Q: What surface of the target does this binder cover?

A: The target is an IrrE N-terminal-like domain-containing protein from Micrococcales. The binder, a nanobody, covers helices bearing hydrophobic and acidic side chains, along with neighbouring loops. All structures and binding effects here, however plausible, are computed rather than measured.

Q: The target sequence is: MKKIRTQRLTTQLAEDAIARLSLPADPLTFETLRTAVATWLGKPLIIDPLNSLPPRDHPASVTGLYLDTADAGRVYFHPDDPRLYQLFVILHEFMHIAAGHGGCHVPVEVMERGYAGVTAEITAARARVPVRTSFDDAGAVDVEELVAERGAMLLLERLQKSTLSASEEAFA

The starting binder is: EVQLVESGGGLVQPGRSLTLSCAASGFTISSAFMGWYRQAPGKQRELVAAILVEVTDYADSVKGRFTISRDNAKNSIYLQMNSLRPEDTALYYCAAWPARRRILYWGQGTQVTVSS

Numbering runs sequentially along each chain, without an antibody scheme. In the binder's CDR1, F33 rests against target P82, L84 and Y85. Does F33Q weaken or strengthen the grip?

A: It is predicted to weaken it. The variant has no reliable pose, but polar glutamine is presumably a poor substitute for a ring on this hydrophobic patch. The start remains the template, the best design so far, on which the next change is made.

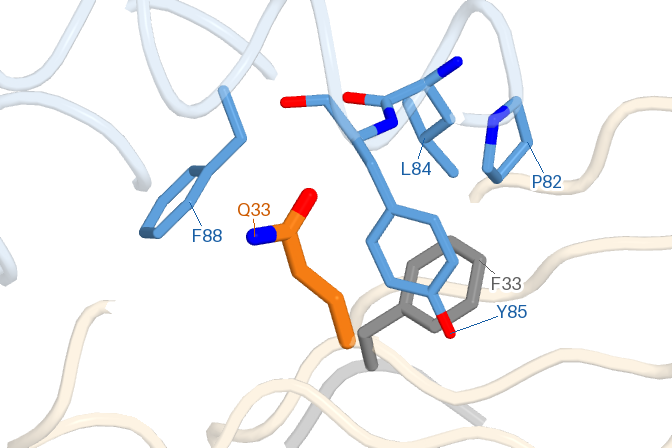
F33Q beside target P82, L84, Y85 and F88, with the old side chain gray, the new one orange and target residues blue. These views use one predicted model apiece and draw its polar contacts as dashes; the discussion ignores those that don't recur across predictions.

Q: Binder V53, in CDR2, lies against target E157. Does V53A outperform the template?

A: Yes, in the predictions it does. Alanine only grazes E157, the binder shifts, and its R102 leaves target F135. A smaller side chain may let CDR2 settle better against the helix. V53A joins the template.

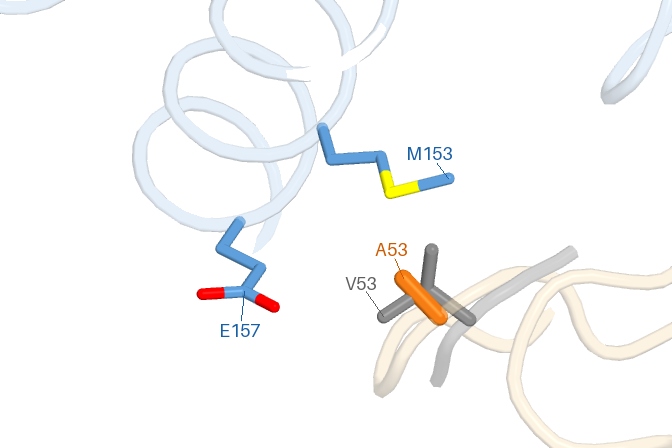
V53A with target M153 and E157.

Q: Next door, binder E54 brushes target E157 and Q160. Is the binder improved by E54Y?

A: It appears not; predicted binding worsens greatly. Tyrosine hardly reaches E157. In the shifted pose, binder V55 loses E157, although binder R102 gains a hydrogen bond to the backbone of target G64. The bulky ring may unseat CDR2.

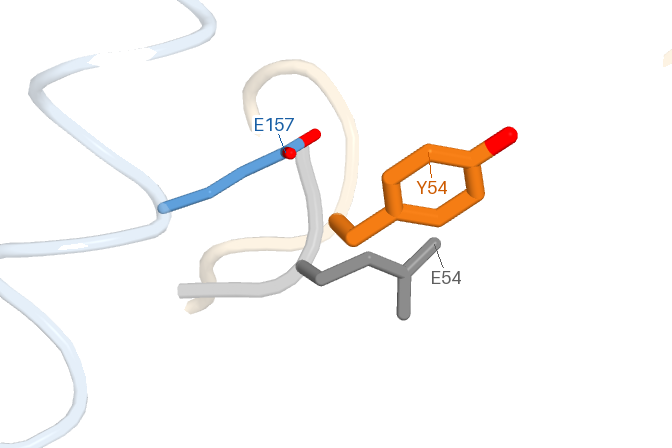
E54Y with target E157.

Q: In CDR3, W97 contacts target R56, D81, P82 and Y85. What happens to binding with W97P?

A: It is predicted to deteriorate sharply. No dependable pose emerges, so the new contacts are unknown. Proline removes a broad packing surface and constrains the backbone, and either could be responsible.

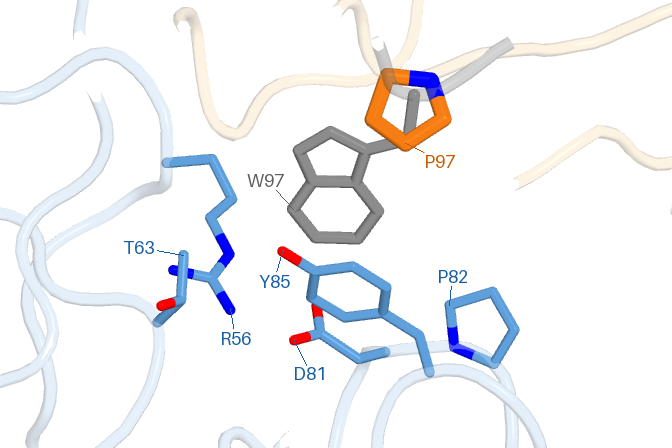
W97P laid onto the earlier design's pose, with target R56, T63, D81, P82 and Y85.

Q: V55, in CDR2, sits against target L84, L156, E157, Q160 and L164. Is V55W expected to increase affinity?

A: No; about the same affinity is expected. Tryptophan gives up E157 but adds target L87, L159 and K161, and a hydrogen bond to the L156 backbone. The pose moves, bringing further contacts elsewhere while binder W97 loses target D81. The added contacts do not explain the level result, and the template keeps valine.

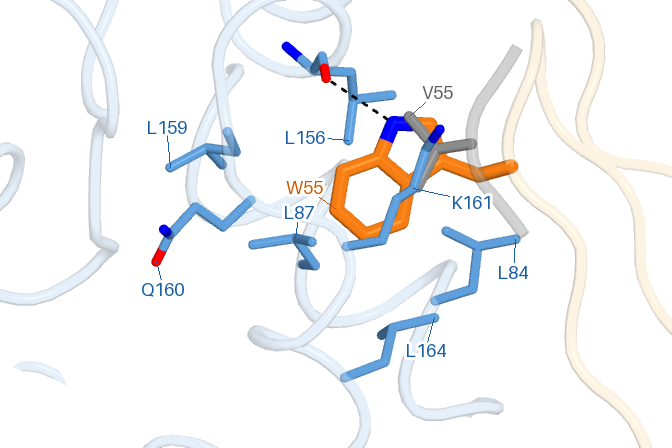
V55W with target L84, L87, L156, L159, Q160, K161 and L164.

Q: R100, in CDR3, has no consistent contact with the target in this template. Is R100F harmful or helpful?

A: Neither, according to the predictions. Phenylalanine merely skims target T63 and E149, probably burying too little surface to matter. Arginine stays.

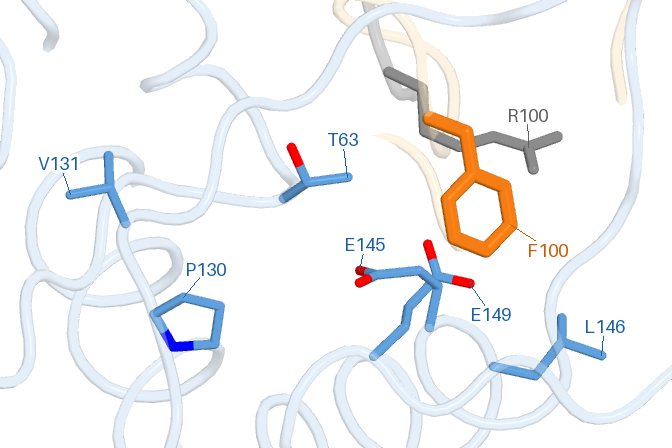
R100F with target T63, P130, V131, E145, L146 and E149.

Q: T56, in CDR2, lightly touches target Q160 and L164. Does T56N loosen or tighten the grip?

A: Neither; the modelled grip is essentially unchanged. Asparagine just brushes Q160, which suggests a peripheral position where either small polar residue serves. Threonine stays.

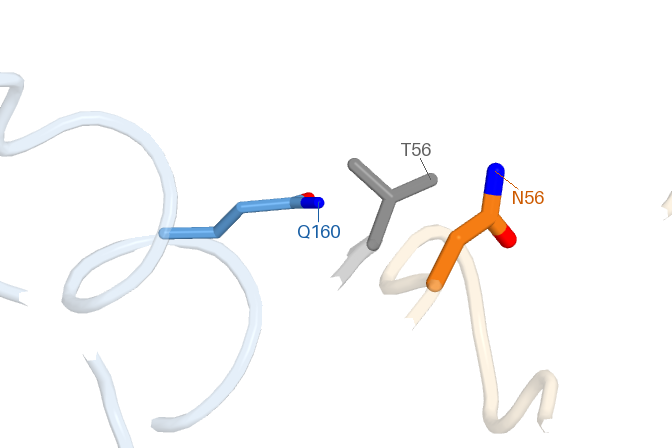
T56N with target Q160.

Q: This round returns to binder R100, still without a steady partner. Does R100G outperform the template?

A: No, it is predicted to underperform. Glycine makes faint contact with target F135 and V141, the pose shifts, and binder W97 loses target R56 and D81. Since phenylalanine is tolerated here, the likelier cause is a more flexible CDR3 rather than the missing charge.

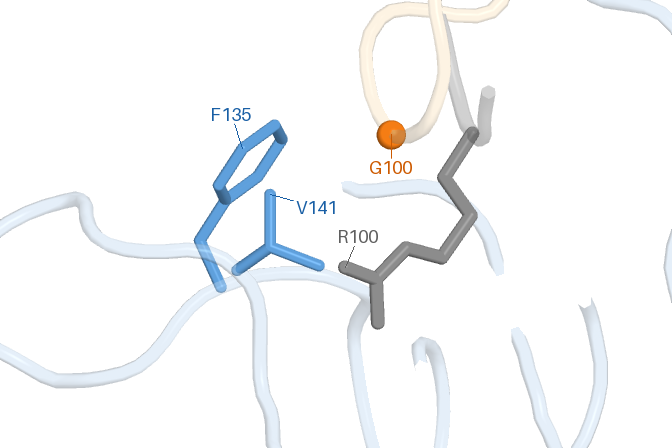
R100G, with the old binder laid onto the new pose, near target F135 and V141.

Q: Binder F33 still lies on target P82, L84 and Y85. Is the binder improved by F33L?

A: It appears not; computed binding worsens. Leucine keeps L84 and Y85 but misses P82. As the binder moves, its R102 gains hydrogen bonds to target T63, but its L52 loses target L84 and its W97 loses target R56 and D81. Hydrophobicity without the ring's shape seems insufficient.

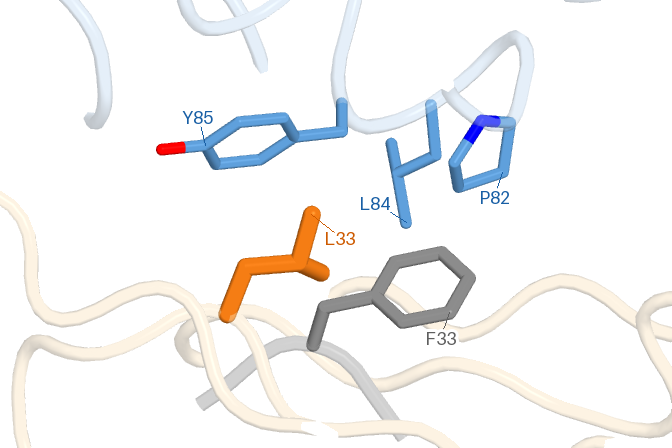
F33L with target P82, L84 and Y85.

Q: Binder E54 remains in light contact with target E157 and Q160. What happens to binding with E54S?

A: Predicted binding improves. Serine nestles against E157; elsewhere, binder R102 gains target D57 and binder F33 loses target L84. The change plausibly removes repulsion between two glutamates without adding bulk. E54S joins V53A in the template.

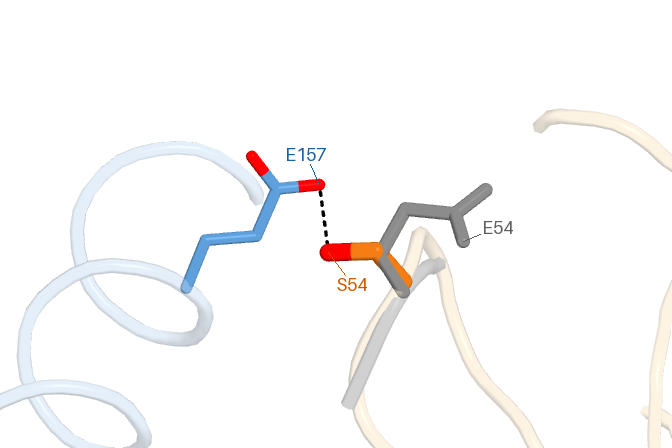
E54S with target E157.

Q: Binder W97 now contacts target R56, D81 and Y85. Is W97I expected to increase affinity?

A: Yes, an increase is expected. Isoleucine retains only Y85, but the pose shifts. Binder R102 trades packing against target R56 and D57 for a backbone hydrogen bond with R56 and contact with target T63, while binder L104 settles on R56. A smaller hydrophobic residue may let the rest of CDR3 fit better. W97I is carried forward.

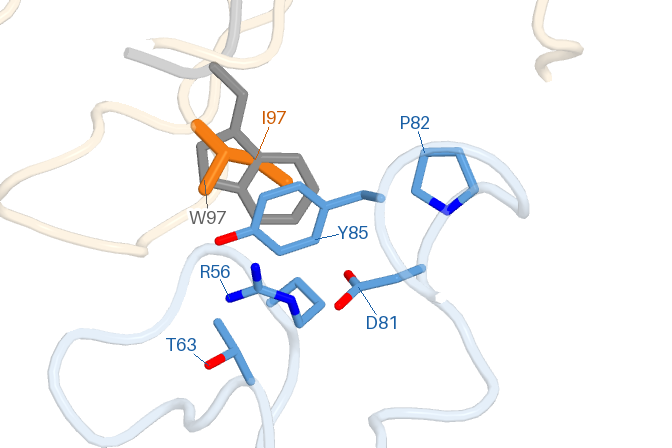
W97I with target R56, T63, D81, P82 and Y85.

Q: In this template, binder F33 spans target P82, L84 and Y85. Is F33V harmful or helpful?

A: Very harmful, by the predictions. Valine reaches only Y85, and in the altered pose binder S54 loses its hydrogen bonds and packing with target E157. Valine is probably too short to cover the patch.

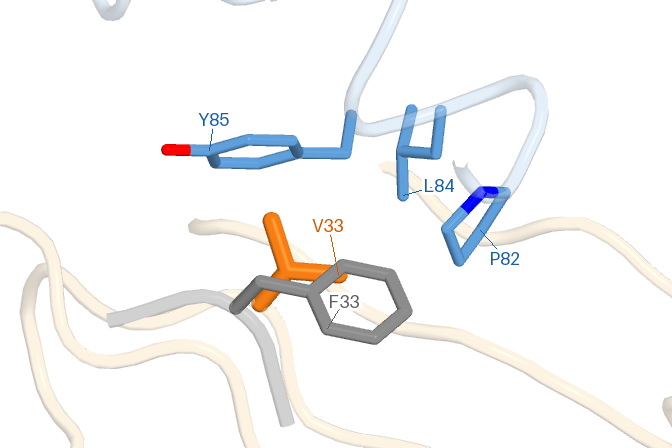
F33V with target P82, L84 and Y85.

Q: Binder S54 lies against target E157 and hydrogen-bonds to it. Does S54K weaken or strengthen the grip?

A: Neither; the predicted grip is about the same. Lysine keeps the packing without the hydrogen bonds, so those seem dispensable, or perhaps a positive charge near E157 compensates. Serine stays.

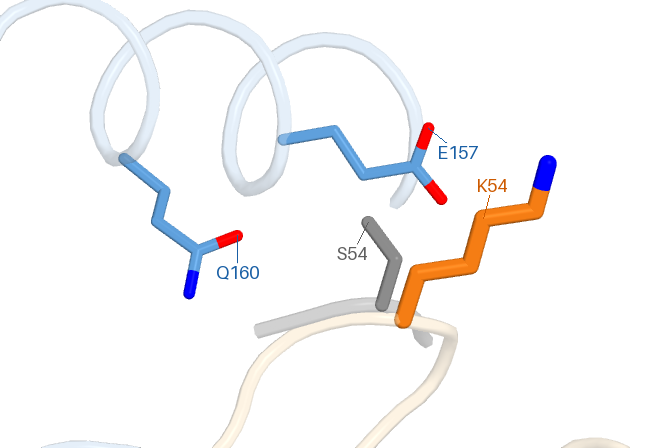
S54K with target E157 and Q160.

Q: Binder I97 leans on target Y85. Does I97E outperform the template?

A: No, it underperforms in the predictions. Glutamate forms a salt bridge with target R56 and both contacts and hydrogen-bonds to Y85, but it sits near negatively charged target D81. The shifted pose brings other like charges together and costs binder S54 and R102 their backbone hydrogen bonds with the target. These penalties probably outweigh the new bonds.

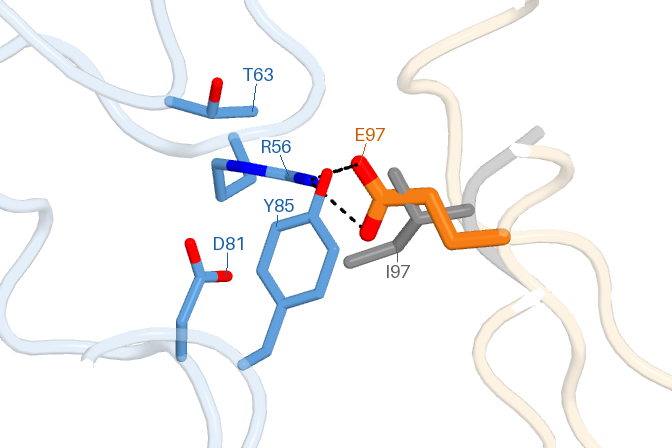
I97E with target R56, T63, D81 and Y85.

Q: With binder F33 on target P82, L84 and Y85, is the current template improved by F33L?

A: It appears not; predicted binding worsens again. Leucine holds only Y85. A new salt bridge between binder D57 and target R83 apparently cannot make up for the lost packing.

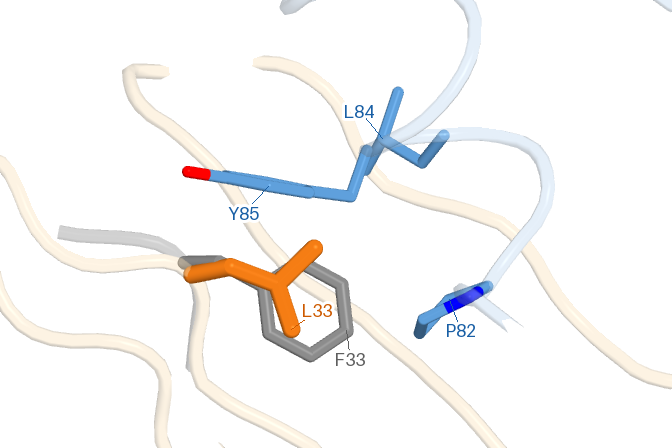
F33L with target P82, L84 and Y85.

Q: Which design ranks best overall?

A: The one carrying V53A, E54S and W97I. It is predicted to bind far better than the start, and its interface is modelled with confidence. Its sequence is: EVQLVESGGGLVQPGRSLTLSCAASGFTISSAFMGWYRQAPGKQRELVAAILASVTDYADSVKGRFTISRDNAKNSIYLQMNSLRPEDTALYYCAAIPARRRILYWGQGTQVTVSS

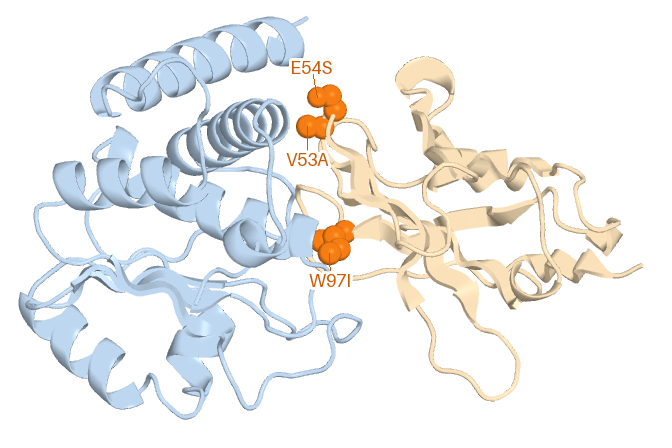
The whole final complex, with the target pale blue, the binder pale orange and side chains that differ from the start as orange spheres.

Q: What does this target want from a binder?

A: The predictions favor a hydrophobic centre, with binder F33 over target P82, L84 and Y85, and binder L52 and V55 against target L84 and L156. Beside target E157, they favor a small residue at binder position 53, and serine or lysine at 54. At 97 they favor isoleucine against target Y85. In the best design, binder R100 and R102 also form salt bridges with target E149 and E145, respectively, though no round isolates the value of those bridges.

On the binder, the predictions argue against glutamine, leucine or valine at 33, glutamate and especially tyrosine at 54, proline or glutamate at 97, and glycine at 100. They also suggest that fit matters more than size: tryptophan at 55 touches more of the target for no gain, while isoleucine at 97 touches less than tryptophan and ranks higher.